The target is a helix-turn-helix family protein from Gammaproteobacteria.

Target sequence: MTPLRSIRMRRKLSLAVVAEAAGTDAGNLSRIETGKQRTTPQLAESLSAYFGNEISELQILYPERFSEKNDSKNSLNEKA

Starting nanobody, numbered sequentially along the chain: QVQLQESGGGLVQAGGSLRLSCAASGYISDDAVYGWYRQAPGKEREFVAAIRGEDDIIYADSVKGRFTISRDNAKNTVYLQMNSLKPEDTAVYYCAAIEPEDWNIEYWGQGTQVTVSS

Modelled complex:
């Protein structure tokens, strides 16, 4: 889950509400927050500002999934 | 732990060029995202350019064609080549970096002043 999608869902905001506030549409925002489409610097600034800069423009421009290392996934806990 | 330090700012005449550097101390991965931002007096900080890896580059519309961002991973350094400078480019320029795997931590430099005289 990208940082943008995480903050939107944590704040219980719909795609439509955030998209309207940032000057885009819900379909475009959905593609951006799922990493299917690159956003523009202008839209990244609007989105970051909407969230009070709690999420940086760089996180929006270069979306990244959460690190697999933070999940309890590695079966081999042998790395002492 | 990671510290960013900008250098290369100064006073230049309109139409001139400057090259800013952002050196990272400590470990930062080759896949980190670096960004350049600027803030003029009385204005909000604005995005200038960003780079991930060596070739995934984004520019603000206001600097496209005039500024070039580049990265030297061997030196842990990101550059901003600024050509055709205008008085409107006058600002403190900040470098920022974020690790893809630890994106809750964003590193910032202290800034370097760029002044473009008309």
């Amino acid at each position: 889950m990208t940082p943008l999608r995480s903050i939107r869902m944590r704040r219980k905001l719909s795609l439509a509400v955030v998209a309207e506030a940032a000057g885009t549409d819900a379909g475009n925002l959905s593609r951006i927050e799922t990493g299917k489409q690159r956003t523009t610097p202008q839209l990244a600034e609007s989105l970051s500002a909407y969230f009070g800069n709690e999420i940086s423009e760089l996180q929006i421009l270069y979306p990244e999934r959460f690190s697999e290392k933070n999940d309890s996934k590695n079966s081999l806990n042998e790395k002492a | 732990q990671v510290q960013l330090q900008e250098s290369g700012g100064g006073l230049v005449q309109a139409g001139g060029s400057l090259r800013l550097s952002c050196a990272a101390s400590g470990y930062i991965s080759d896949d980190a995202v670096y960004g350049w931002y600027r803030q003029a007096p009385g204005k909000e900080r604005e995005f200038v350019a960003a780079i991930r890896g060596e070739d995934d580059i984004i520019y603000a519309d206001s600097v496209k064609g005039r500024f070039t961002i580049s990265r030297d991973n061997a030196k842990n350094t990101v550059y901003l080549q600024m050509n055709s400078l205008k008085p409107e480019d006058t600002a403190v320029y900040y470098c920022a970096a974020i690790e893809p795997e630890d994106w809750n931590i964003e590193y910032w430099g202290q800034g370097t002043q760029v002044t473009v005289s008309s």

All structures and binding effects described here are computed, not measured.

## Design 1: Ala96 and Glu106

With Ala96 to Tyr and Glu106 to Gly in CDR3, the binder is predicted to associate less readily than the starting nanobody. Ala96 only grazes target Leu58, while Glu106 hydrogen-bonds to target Ser56. Glycine cannot supply that side-chain bond and tyrosine may be too bulky, but the variant has no reliable bound model, and either replacement could be responsible.

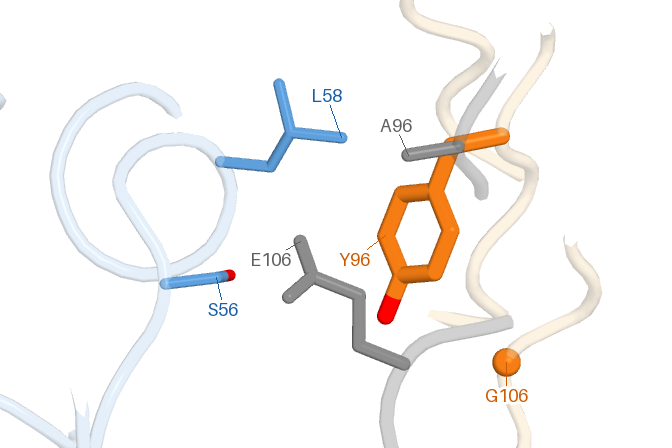
Ala96 to Tyr and Glu106 to Gly near target Ser56 and Leu58, with old side chains gray, new ones orange and target residues blue. Here and below, any dashes link polar atoms that lie close in one sampled model; only those that persist from model to model count as bonds in the text.

## Design 2: Asp56

Asp56 to Ile in CDR2 sends predicted binding far below that of the parent sequence, the best design so far. Asp56 forms a salt bridge with target Arg38 and meets target Tyr62 through packing and a backbone hydrogen bond. The variant cannot be placed with confidence, plausibly because isoleucine offers the arginine no negative charge.

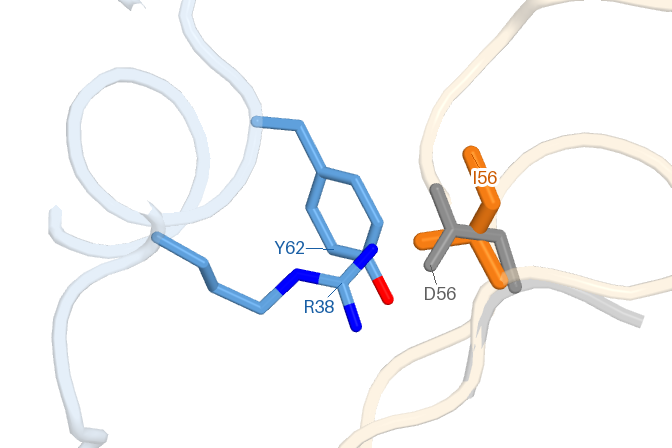
Asp56 to Ile, overlaid on the parent pose beside target Arg38 and Tyr62.

## Design 3: Tyr59 and Trp103

For Tyr59 to Ile in CDR2 and Trp103 to Met in CDR3, the prediction is little change in affinity. Binder position 59 loses only a marginal contact with target Pro41. Met103 keeps the backbone hydrogen bond to target Gln59 and the packing against Phe66, but gives up target Pro3. A smaller hydrophobic side chain seems adequate here, though neither replacement is kept.

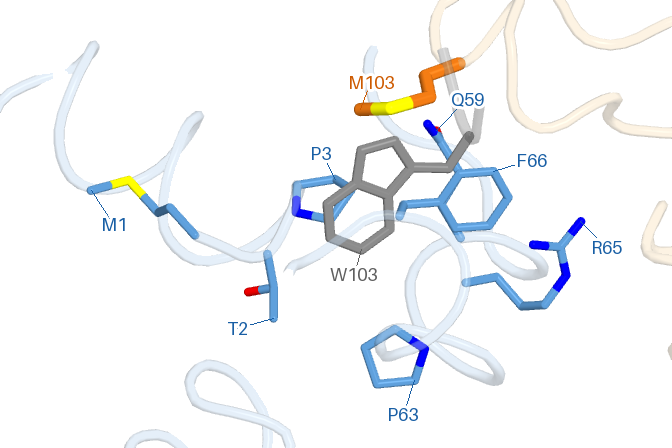
Trp103 to Met among target Pro3, Gln59, Pro63, Arg65 and Phe66.

## Design 4: Glu101

With Glu101 to Tyr in CDR3, the modelled grip on the target stays about the same. The glutamate has no persistent partner, whereas the tyrosine rests against target Lys69. This extra contact apparently adds little, and the parent sequence stands.

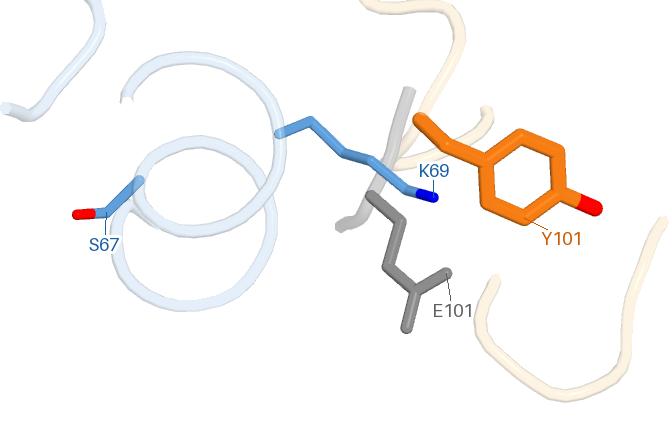
Glu101 to Tyr near target Ser67 and Lys69.

## Design 5: Ile58, Ile98 and Glu106

Ile58 to Tyr in CDR2, with Ile98 to Leu and Glu106 to Thr in CDR3, greatly improves predicted affinity. Like isoleucine, binder Tyr58 lies against target Pro41, Leu61 and Tyr62, but it also hydrogen-bonds to Arg38. A ring tipped with a hydroxyl plausibly suits this hydrophobic patch with a polar edge.

Binder Leu98 retains target Gln59 and reaches target Leu58, while Thr106 keeps the hydrogen bond to target Ser56 and adds packing there. In the binder's framework, Tyr37 gains hydrogen bonds to the backbone of target Glu57 and Leu58, and Phe47 now meets Glu57. These gains suggest closer seating, although no single replacement can be credited. All three are carried forward.

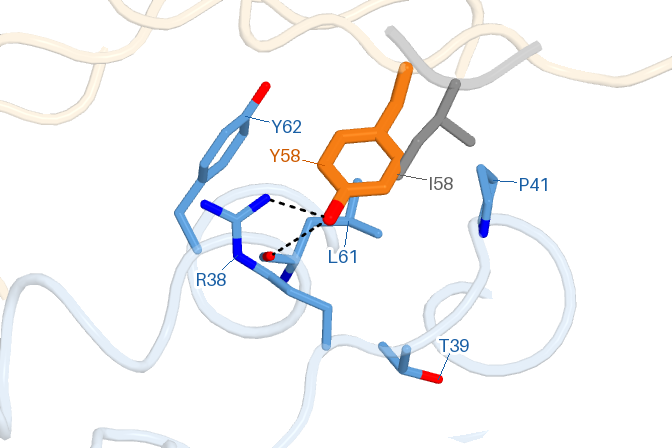
Ile58 to Tyr among target Arg38, Pro41, Leu61 and Tyr62.

## Design 6: Asp31, Asp56 and Pro100

Asp31 to Trp, Asp56 to Glu and Pro100 to Trp, one in each CDR, are expected to give a much weaker interface than the new parent sequence. No dependable pose emerges. In the parent, Asp31 and Pro100 lack stable target contacts, while Asp56 engages target Arg38 and Tyr62 close to the like-charged Glu64. A longer acid might misalign the salt bridge or increase repulsion, but either tryptophan could also disturb its loop.

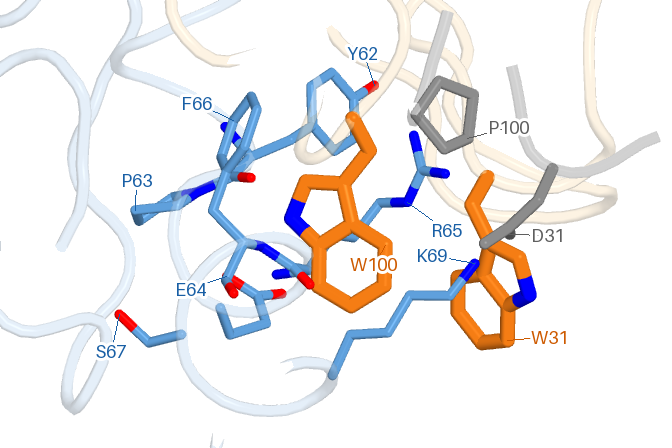
Asp31 to Trp and Pro100 to Trp, overlaid on the parent pose near target Tyr62 through Ser67.

## Design 7: Glu54, Tyr58 and Thr106

The variant combining Glu54 to Asp, Tyr58 to His and Thr106 to Val is predicted to associate far less readily, and its placement is uncertain. Glu54 in CDR2 has no regular target partner. Histidine may cover target Pro41, Leu61 and Tyr62 less well than tyrosine, and valine lacks a hydroxyl for target Ser56. Their separate effects are unknown.

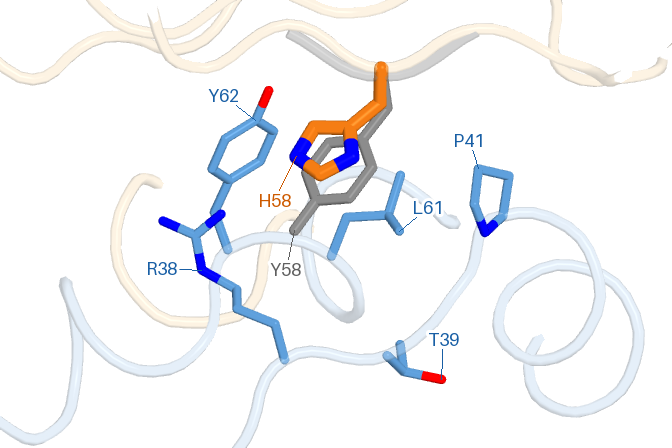
Tyr58 to His, overlaid on the parent pose with target Arg38, Pro41, Leu61 and Tyr62.

## Design 8: Ala32, Ile51 and Asn104

Ala32 to Gln, Ile51 to Trp and Asn104 to Tyr, spread across the CDRs, lower computed binding sharply. In the parent, Ala32 makes no lasting target contact, Ile51 brushes target Tyr62 and Asn104 brushes target Gln59. Every replacement adds bulk and might distort a loop, but there is no trustworthy pose to confirm this.

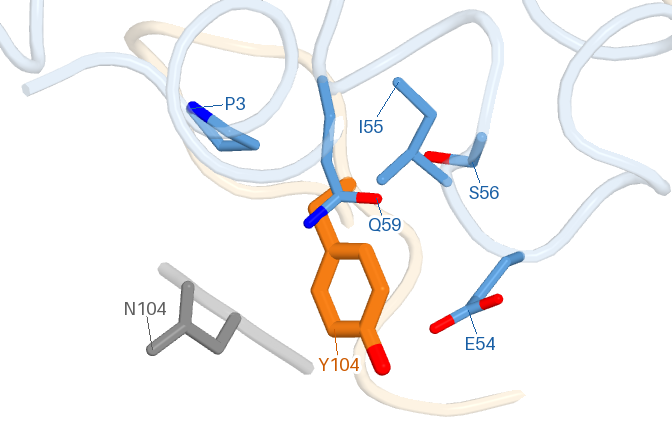
Asn104 to Tyr, overlaid on the parent pose near target Pro3, Ser56 and Gln59.

## Design 9: Ala32 and Glu99

Ala32 to Ser in CDR1 and Glu99 to Leu in CDR3 bring a predicted gain of affinity. Neither position consistently touches the target before or after, so the contacts do not explain the gain. Both replacements join the parent sequence.

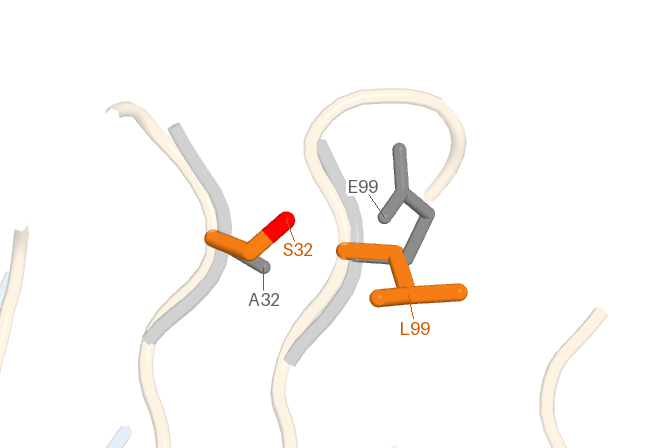
Ala32 to Ser and Glu99 to Leu, with the earlier binder overlaid on the new pose.

## Design 10: Arg52, Tyr59 and Asn104

With Arg52 to Glu and Tyr59 to Leu in CDR2, plus Asn104 to Arg in CDR3, the modelled grip loosens greatly. Glu52 preserves packing against target Tyr62 and adds a salt bridge to target Arg65. Leu59 still skims target Pro41, and Arg104 keeps the backbone hydrogen bond to target Gln59.

However, the binder shifts. Its Tyr37 loses the bond to the backbone of target Leu58. Its Trp103 gains target Phe66 but loses packing against Glu64 and a bond to the Tyr62 backbone. The new salt bridge apparently cannot offset this rearrangement.

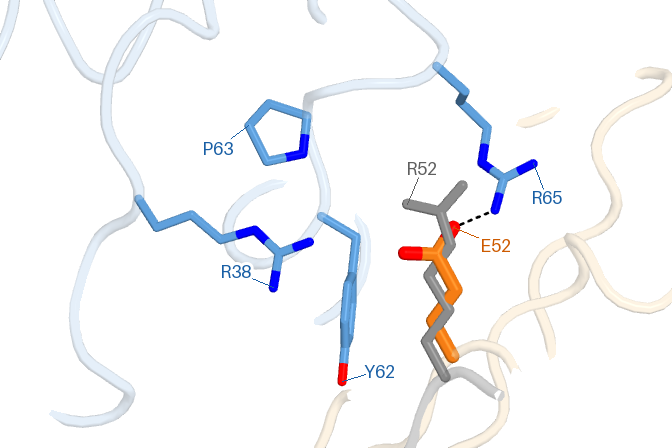
Arg52 to Glu near target Arg38, Tyr62, Pro63 and Arg65.

## Design 11: Asp102

Asp102 to Pro in CDR3 produces a decline in predicted affinity. Neither residue holds a target contact, leaving the result unexplained at the interface. Proline may restrict the loop's backbone unfavorably.

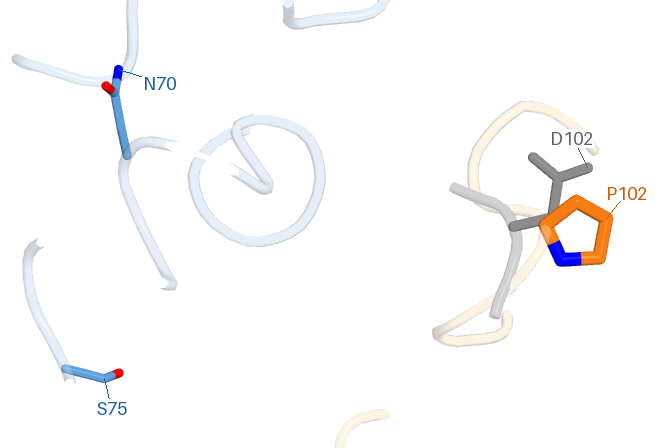
Asp102 to Pro with target Asn70 and Ser75.

## Design 12: Tyr58

Tyr58 to Gly is expected to weaken the interface considerably. The binder's tyrosine hydrogen-bonds to target Arg38 and covers Arg38, Pro41, Leu61 and Tyr62, whereas glycine scarcely reaches Tyr62. Binder Asp61 gains a contact with target Gln42, which seems a poor substitute for filling this patch.

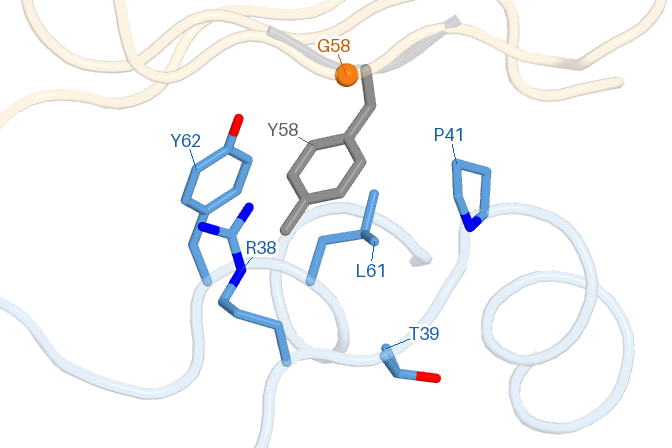
Tyr58 to Gly among target Arg38, Pro41, Leu61 and Tyr62.

## Design 13: Leu98 and Ile105

With Leu98 to Ala and Ile105 to Val in CDR3, the binder is predicted to associate much less readily. Ala98 keeps target Leu58 but loses Gln59, and position 105 loses its faint contact with that glutamine. Binder Tyr37 also loses its bonds to the backbone of target Glu57 and Leu58, and its packing against the latter. Hydrophobic bulk at one or both positions may therefore support the framework contacts.

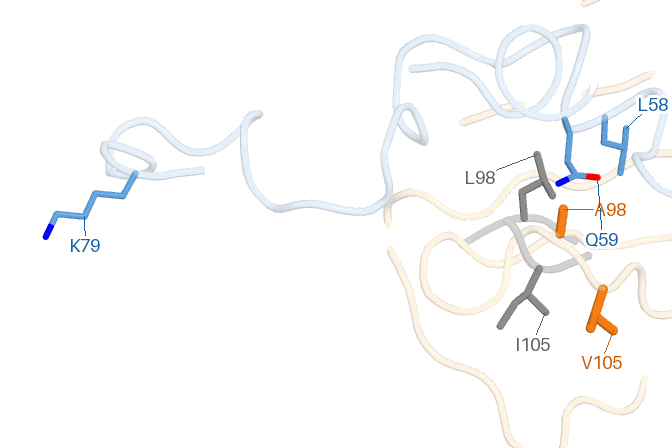
Leu98 to Ala and Ile105 to Val near target Leu58, Gln59 and Lys79.

## Design 14: Asn104 and Thr106

Asn104 to Thr and Thr106 to Ile in CDR3 send computed binding steeply down, with no convincing pose. In the parent, the Asn104 backbone bonds to target Gln59, and Thr106 bonds to target Ser56. Losing the hydroxyl at 106 may matter, as may introducing a branched side chain at 104.

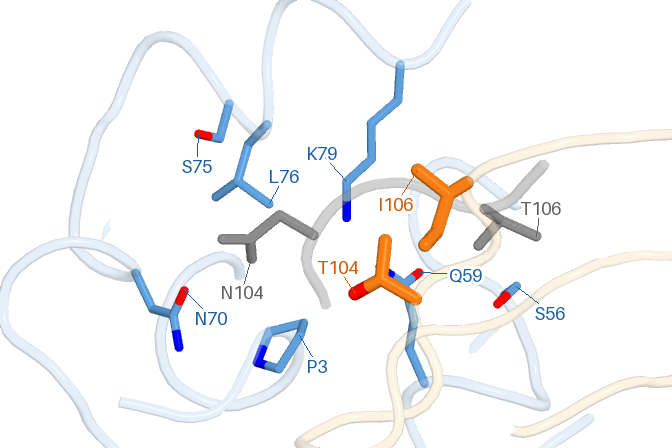
Asn104 to Thr and Thr106 to Ile, overlaid on the parent pose near target Pro3, Ser56 and Gln59.

## Design 15: Tyr34

For Tyr34 to Met in CDR1, the prediction is a gain of affinity. Neither side chain maintains contact with the target, so the cause may be indirect, perhaps altered packing within the nanobody. Met34 is carried forward.

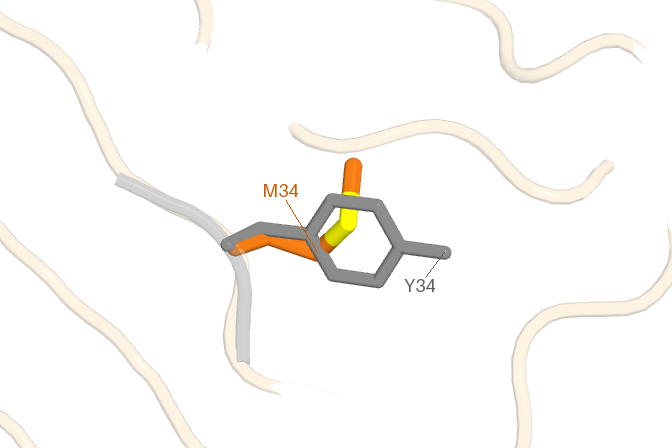
Tyr34 to Met, with the earlier binder overlaid on the new pose.

## Design 16: Tyr58

Tyr58 to Glu greatly loosens the binder's modelled grip. Glutamate turns the hydrogen bond with target Arg38 into a salt bridge and retains Pro41 and Leu61, but no longer lies against target Tyr62. Binder Thr106 gains a bond to target Gln59, while binder Asp31, Ala50 and Arg52 lose interactions with target Phe66, Tyr62 and Glu64, respectively. Charge pairing appears unable to replace the ring's packing.

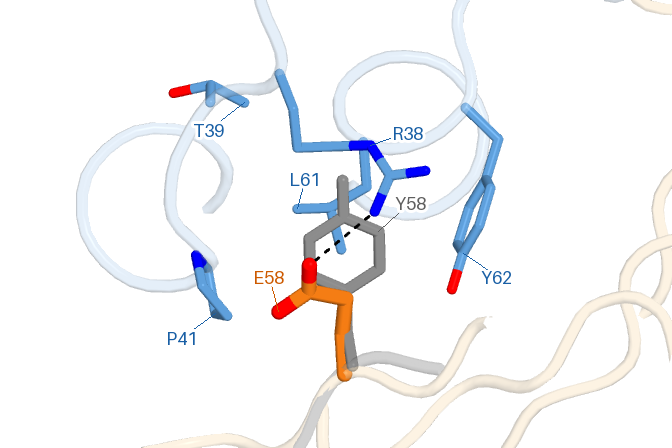
Tyr58 to Glu among target Arg38, Pro41, Leu61 and Tyr62.

## Final design and target preferences

Design 15 is the best overall, with a confidently modelled interface and far stronger predicted binding than the start. It carries Ala32 to Ser, Tyr34 to Met, Ile58 to Tyr, Ile98 to Leu, Glu99 to Leu and Glu106 to Thr.

Final sequence: QVQLQESGGGLVQAGGSLRLSCAASGYISDDSVMGWYRQAPGKEREFVAAIRGEDDIYYADSVKGRFTISRDNAKNTVYLQMNSLKPEDTAVYYCAALLPEDWNITYWGQGTQVTVSS

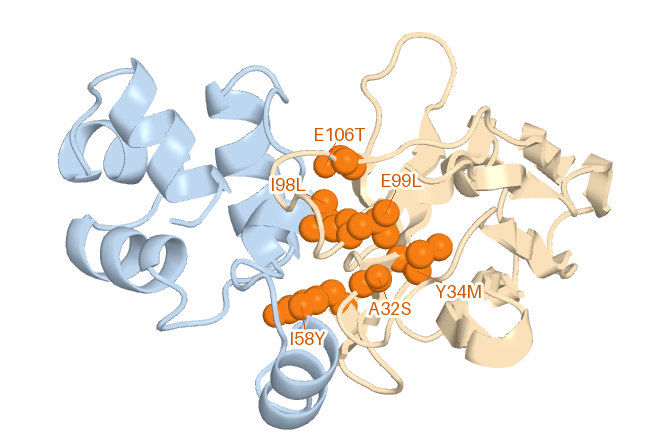
The final complex, with the target pale blue, the binder pale orange and side chains that differ from the start as orange spheres.

The predictions favor a binder that meets target Arg38 and Tyr62 with aspartate at 56 and tyrosine at 58, the choices best supported by single replacements at the interface. They also favor leucine at 98 against target Leu58 and Gln59, and a small hydroxyl-bearing residue at 106 beside target Ser56, although that evidence comes from combined replacements. The binder's aromatic Tyr37 and Phe47 engage the target helices, while its Asp31, Arg52, Pro100 and Trp103 line the loop from target Tyr62 onward. Met34 and the Ser32 and Leu99 pair appear to help indirectly.

The predictions disfavor isoleucine at 56, glycine or glutamate at 58, proline at 102, trimming 98 and 105 together, and adding several bulky loop residues at once. They also argue against gaining a salt bridge at the cost of established packing and hydrogen bonds.